# A nanobody on the helices and loops of a Ner protein

The surface this nanobody covers is a patch of helices and connecting loops, where leucines and glycines lie among polar and charged side chains. It belongs to a Ner winged helix-turn-helix DNA-binding domain-containing protein from Rhodospirillales. All structures and effects on binding described here are computed, not measured.

Target sequence: MDEASSPRQEDETTADWHPADVLAALKKRGLTLAGLSTSNGYHSTAAGKALKRQWPALERLIAEAIGRKPAEIWPSRYRAMPNASQPEYSDDRSA

Starting nanobody: EVQLVESGGGLVQAGGSLRLSCVASGIIASLNFMAWYRQPPGNERDWVATIYGDNLNYADSVKGRFTVSRDNAKNTLYLQMNSLEPEDTATYYCWDIRNEIWGQGTLVTVSS

Residues are numbered sequentially along each chain, not by an antibody scheme. Each candidate makes one or more swaps in the parent, the best design so far, and is compared with it.

At the start, the binder's framework residue W47 and CDR2 residues T50 and N57 meet the target stretch from K28 to L31. Y52 and N55, also in CDR2, reach the target helix carrying G35, L36, S39 and N40. In CDR3, W95 rests on target G67, while R98 pairs with target E64 and hydrogen-bonds to N40.

## CDR2 and its partner loops

What does N55F, at the tip of CDR2, do on its own? The candidate scores below the parent and is set aside. N55 hydrogen-bonds to target S39 and the backbone of G35, which a phenyl ring cannot do. Losing those bonds may be the cost in this setting, but the candidate has no reliable modelled position to confirm it.

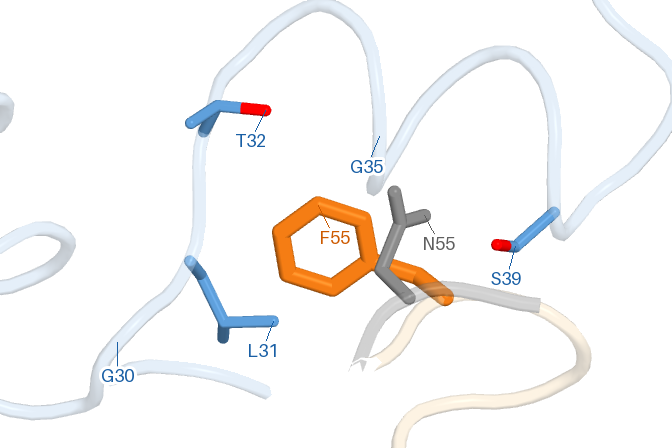
The N55F swap beside target G30, L31, T32, G35 and S39, with the old side chain gray, the new one orange and target residues blue. Throughout, dashed lines are the polar contacts of just the one model drawn; the text goes by what most predictions agree on, which may be fewer bonds.

What if N55F comes with N32I in CDR1 and I97Q in CDR3? This combination scores above the parent and replaces it. F55 lies against target L31, T32 and G35, a reasonable seat for a flat, nonpolar ring. Where I97 only grazes target E64 and A65, Q97 hydrogen-bonds to target R29. Binder position 32 has no lasting contact before or after.

The nanobody also shifts. Its F33 settles onto target L31 and A65, W47 loses its contact with target K28 and its bond to the R29 backbone, and N57 stops packing against target G30. Since N55F alone scores lower, the ring's value seems to depend on its companions, though this candidate cannot divide the credit.

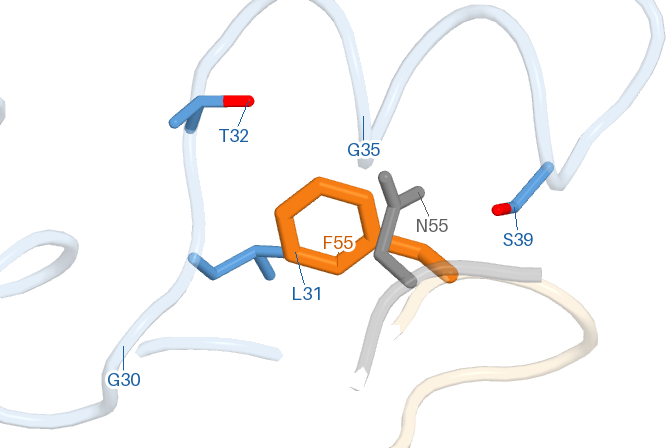
N55F in the three-swap candidate, with target G30, L31, T32, G35 and S39.

How does adding a hydroxyl to that ring, F55Y, fare? It scores below the parent, so F55 stays. Y55 still lies on target L31 and G35, but a hydrogen bond to T32 replaces the packing there. A hydroxyl must shed water to enter an interface, and the new bond may not repay that cost.

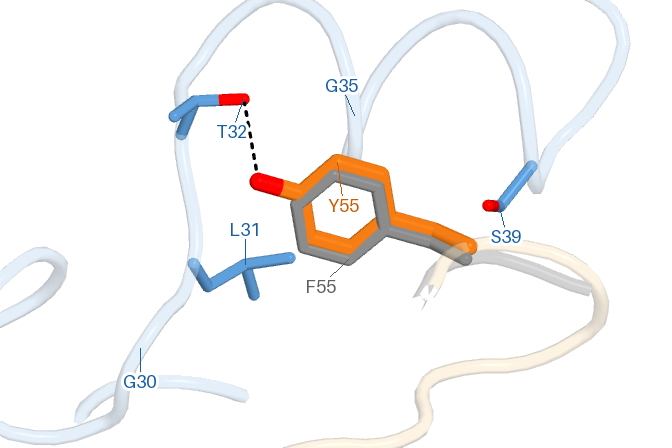
F55Y with target L31, T32 and G35 among the residues around it.

What comes of pairing N57R in CDR2 with R98S in CDR3? The pair scores far below the parent. In the parent, N57 hydrogen-bonds to the backbone of target G30, and R98 forms a salt bridge with target E64. Arginine may be too long for the first role, and serine lacks the charge for the second. With no dependable placement of the candidate, either swap could be responsible.

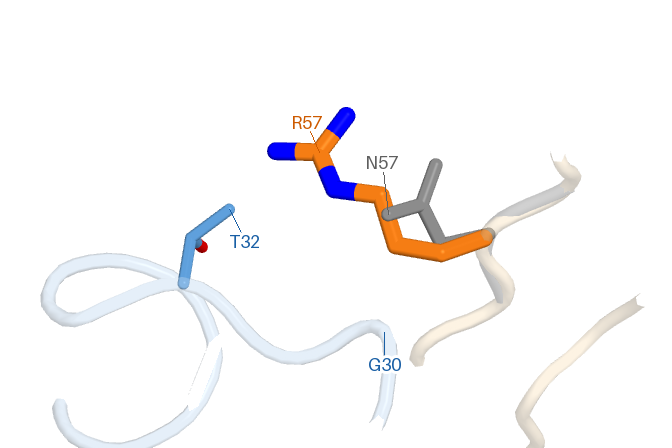
N57R laid onto the parent's pose, near target G30 and T32.

And if position 57 changes alone, as N57H? This candidate also scores far below the parent, and its position on the target is uncertain. The single swap shows that N57 matters in its own right. Its compact amide probably meets the backbone of target G30 at a distance and angle that a histidine ring cannot match.

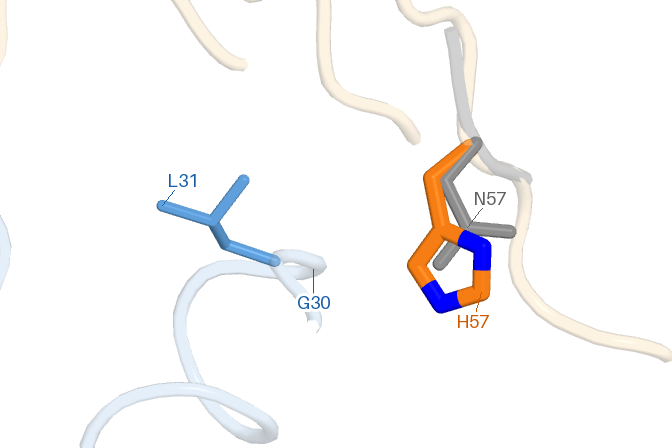
N57H laid onto the parent's pose, near target G30 and L31.

## In and around the CDR1 and CDR2 contacts

What is the effect of I28G in CDR1 together with L56K in CDR2? The candidate scores above the parent, and both swaps are carried forward. Neither position touches the target consistently, before or after, so contacts do not explain the gain. Both swaps remove a hydrophobic side chain and might alter how the loops settle, but that is conjecture.

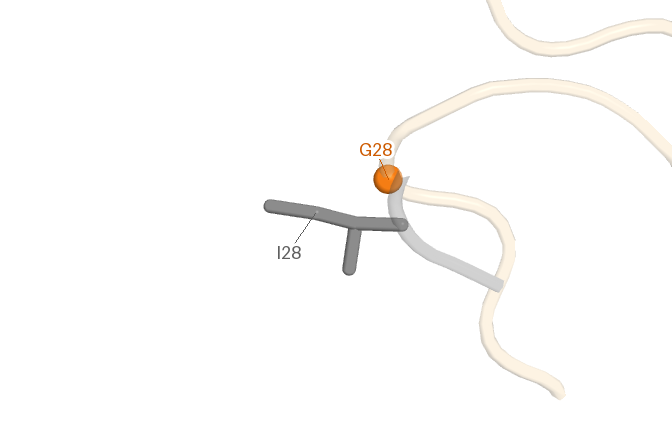
The binder's I28G swap, with no target residue close enough to be drawn.

How do Y52E and N57D in CDR2 fare alongside R98K in CDR3? Together they score far below the parent, with no trustworthy arrangement of the complex. Y52 normally lies across target L31, L36 and S39, hydrogen-bonds to N40, and bonds to S39 through its own backbone. Glutamate would bring a charge to those leucines, while aspartate at 57 lacks the amide hydrogens that probably serve target G30. R98 only brushes target E64 in this parent, which hints that the CDR2 swaps matter more.

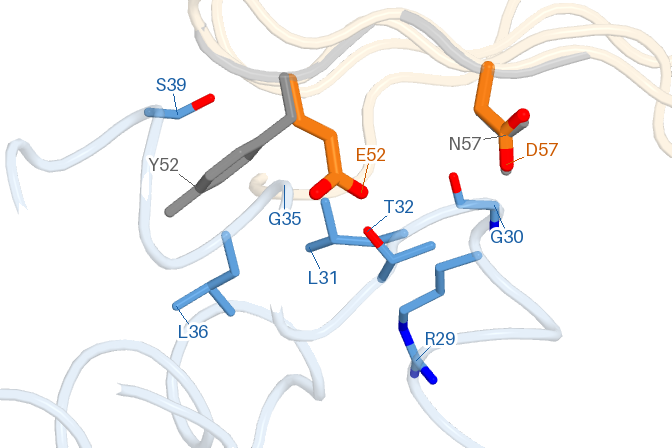
Y52E and N57D laid onto the parent's pose, with target residues including G30, L31, L36 and S39.

What about F33T in CDR1 with T50R and N57S in CDR2? This set scores far below the parent. F33 covers target R29, L31 and A65, while T50 bonds to the backbone of target R29 and sits against G30. Threonine offers less surface than the ring, arginine may crowd the target loop, and serine may fall short of the G30 backbone that N57 reaches. These remain inferences, as the candidate cannot be placed reliably.

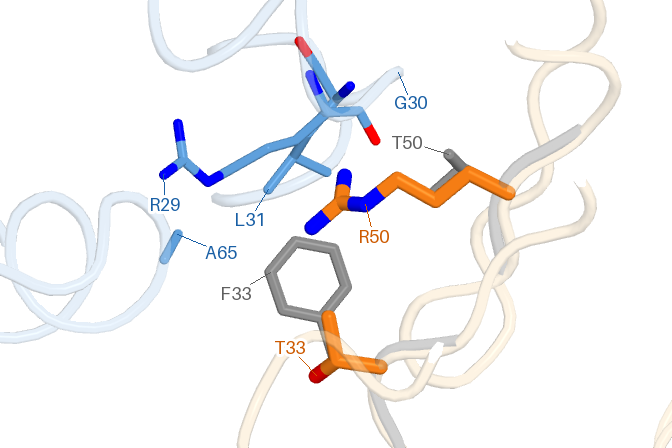
T50R and F33T laid onto the parent's pose, with target R29, G30, L31 and A65.

What happens when two CDR2 rings become amides, through Y52Q and F55N? The result scores far below the parent and has no well-defined pose. Between them, Y52 and F55 cover target L31, T32, G35, L36 and S39, and smaller polar groups would probably leave the leucines poorly covered. Asparagine serves at 55 in the starting design, but there it has Y52 beside it and a different pose.

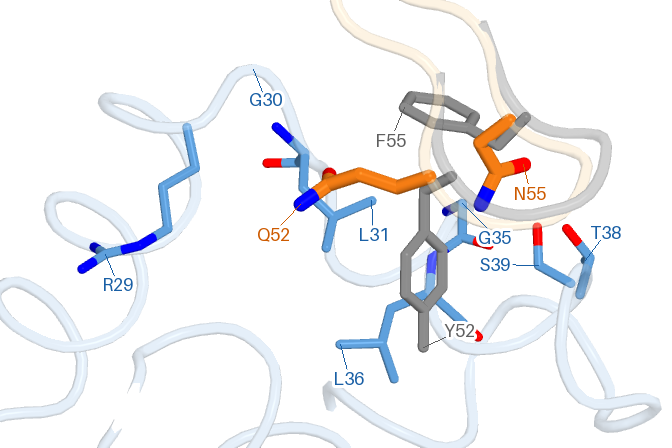
Y52Q and F55N laid onto the parent's pose, with target residues including L31, G35, L36 and S39.

Where do three charged swaps in CDR2, T50D, Y52R and N57K, leave the design? It scores far below the parent. The original side chains are all neutral: T50 and N57 bond to the backbone of target R29 and G30, and Y52 covers target L31 and L36. Burying charges against backbone and leucines is likely to be costly, although the prediction is too uncertain to show new contacts.

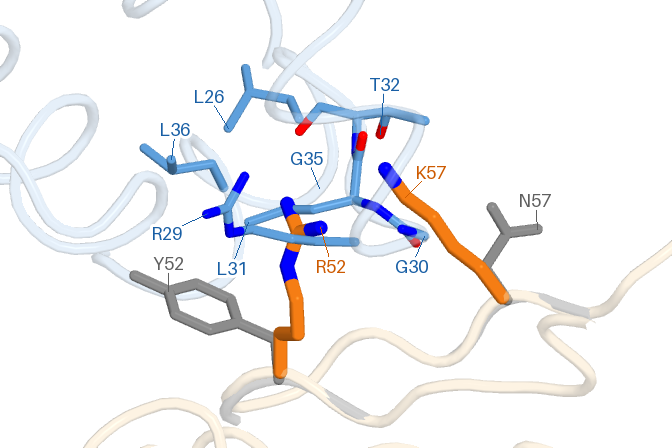
Y52R and N57K laid onto the parent's pose, with target residues including R29, G30, L31 and L36.

How does the design respond to Y52L and F55T in CDR2 plus Q97D in CDR3? It scores far below the parent, without settling into a clear position. Leucine stays hydrophobic but cannot make Y52's bond to target N40, and threonine offers less than F55 to target L31, T32 and G35. In this parent, Q97 rests against target R29 and bonds to its backbone. Aspartate might seem a natural partner for that arginine, but any benefit is hidden in this combination.

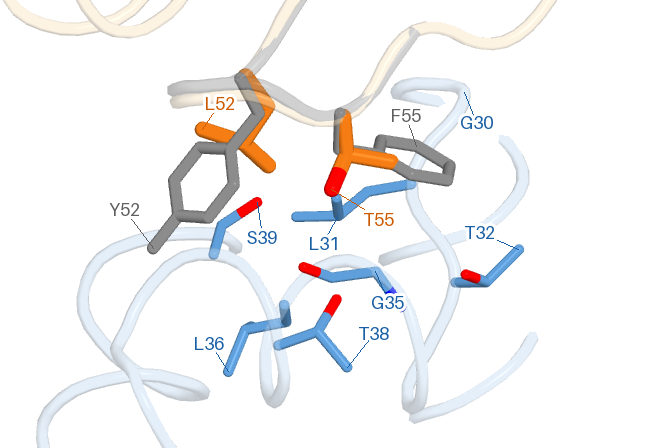
Y52L and F55T laid onto the parent's pose, with target residues including L31, T32, G35, L36 and S39.

## Around target E64 and A65

What does the binder's A29R swap in CDR1 do? It scores above the parent and becomes the new one. Neither alanine nor arginine holds a steady contact here. The change appears at binder Q97, which trades its bond to the backbone of target R29 for one to that residue's side chain, and gains contact with target A65. The benefit may therefore be indirect, perhaps helped by long-range attraction to target E64.

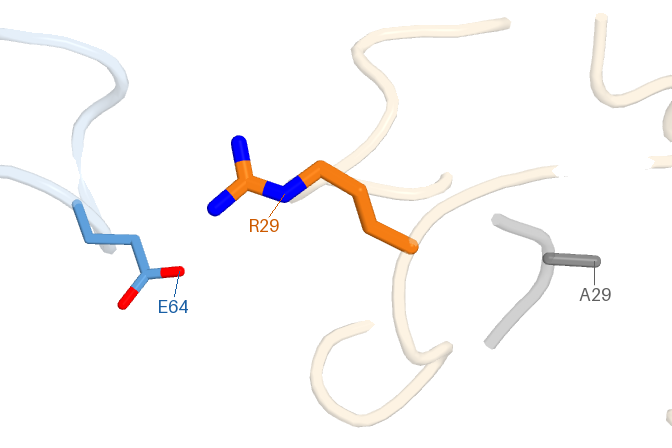
The binder's A29R swap and target E64, with the old binder laid onto the new pose.

How does F33L, a change from aromatic to aliphatic in CDR1, compare? Leucine scores below the parent's phenylalanine, which is kept. F33 spans target R29, L31 and A65, whereas L33 reaches only A65. Hydrophobicity alone seems insufficient, and the breadth of the ring is probably what lets it bridge two separate stretches of the target.

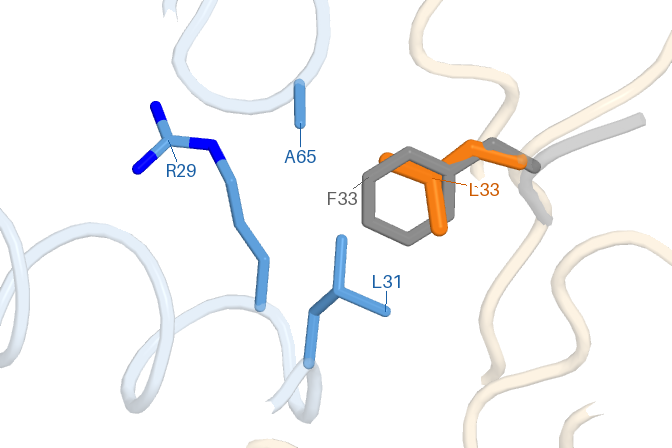
F33L with target R29, L31 and A65.

What follows from Q97I, which restores the starting residue in CDR3? The candidate scores far below the parent. Q97 hydrogen-bonds to target R29 and rests on A65, while I97 makes only glancing contact with either. This swap isolates the value of glutamine, whose longer, flexible side chain ends in an amide that can accept a bond from arginine. It also suggests that I97Q contributes to the earlier three-swap gain.

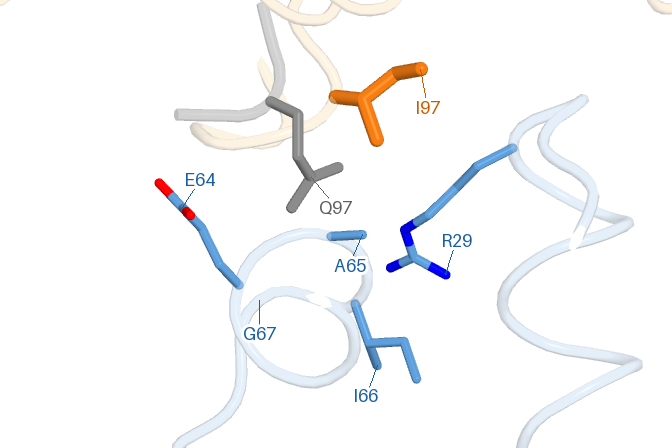
Q97I with target R29, E64, A65, I66 and G67.

What do F33V in CDR1 and Y52F in CDR2 do together? They score far below the parent, and the modelled placement is unreliable. Valine is smaller still than leucine and probably cannot span target R29, L31 and A65. F52 keeps a ring for the target leucines but lacks the hydroxyl for bonding to N40. Because shrinking position 33 is costly by itself, the hydroxyl's share is unknown.

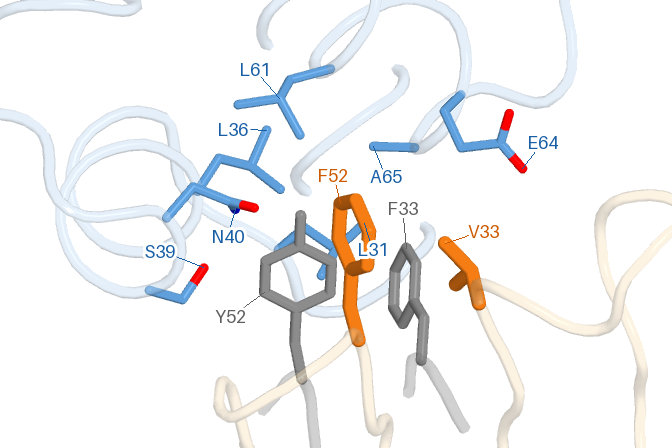
Y52F and F33V with target residues including L31, L36, S39, N40 and A65.

How does Y52N in CDR2 fare with R98L in CDR3? This candidate scores far below the parent and finds no convincing seat. Asparagine is probably too short to cover target L31 and L36 and reach N40 as Y52 does. In this parent R98 both lies against target E64 and forms a salt bridge with it, a pairing leucine cannot supply. The two losses cannot be separated.

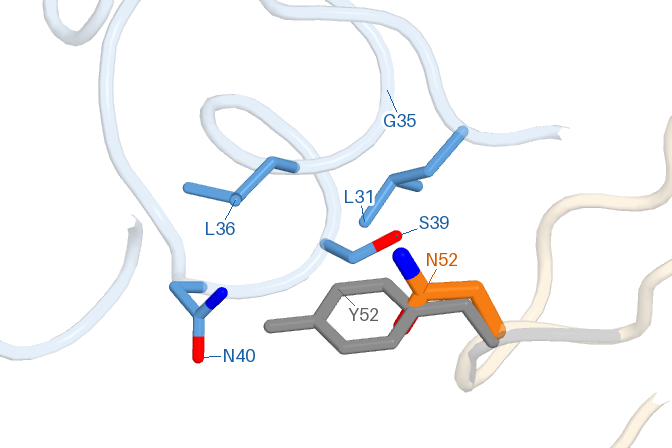
Y52N laid onto the parent's pose, with target L31, G35, L36, S39 and N40.

## The whole interface

The best design is the parent produced by A29R. It carries I28G, A29R, N32I, N55F, L56K and I97Q, scores far above the starting nanobody, and has a confidently predicted interface.

Final nanobody: EVQLVESGGGLVQAGGSLRLSCVASGIGRSLIFMAWYRQPPGNERDWVATIYGDFKNYADSVKGRFTVSRDNAKNTLYLQMNSLEPEDTATYYCWDQRNEIWGQGTLVTVSS

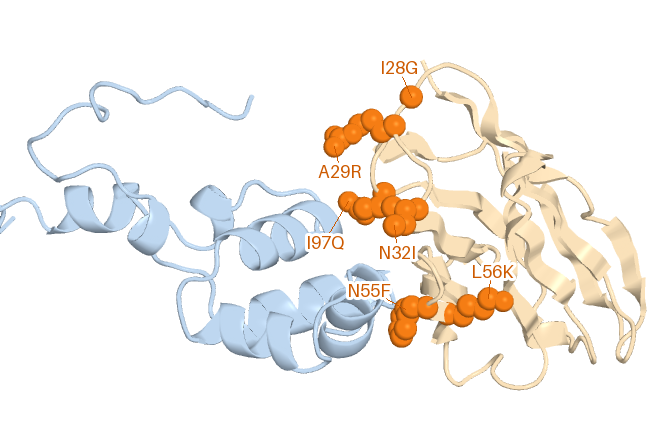
The final complex, with the target pale blue, the binder pale orange and side chains that differ from the start as orange spheres.

The predictions favor three binder rings gathered around target L31. F33 bridges to target R29 and A65, Y52 extends to L36, S39 and N40, and F55 covers T32 and G35. Single swaps support phenylalanine over leucine at 33 and over tyrosine at 55, though F55 is unfavorable when added alone to the starting design.

Around these rings, the predictions favor neutral polar side chains: Q97 for the side chain of target R29, N57 for the backbone of G30, and T50 for the backbone of R29. Binder R98 supplies a positive charge opposite target E64. From the framework, W47 rests on target R29 and G30, and Y37 bonds to the backbone of K28. The evidence is firmest for N57 and Q97, since T50, Y52 and R98 change only alongside other swaps and the framework contacts are untested.

For predicted binding, the changes to avoid are shrinking the rings, replacing the amides at 57 and 97, and combinations that put charges at 50, 52 or 57. There appears to be more room for change at binder positions 28, 29, 32 and 56, just outside the contact surface.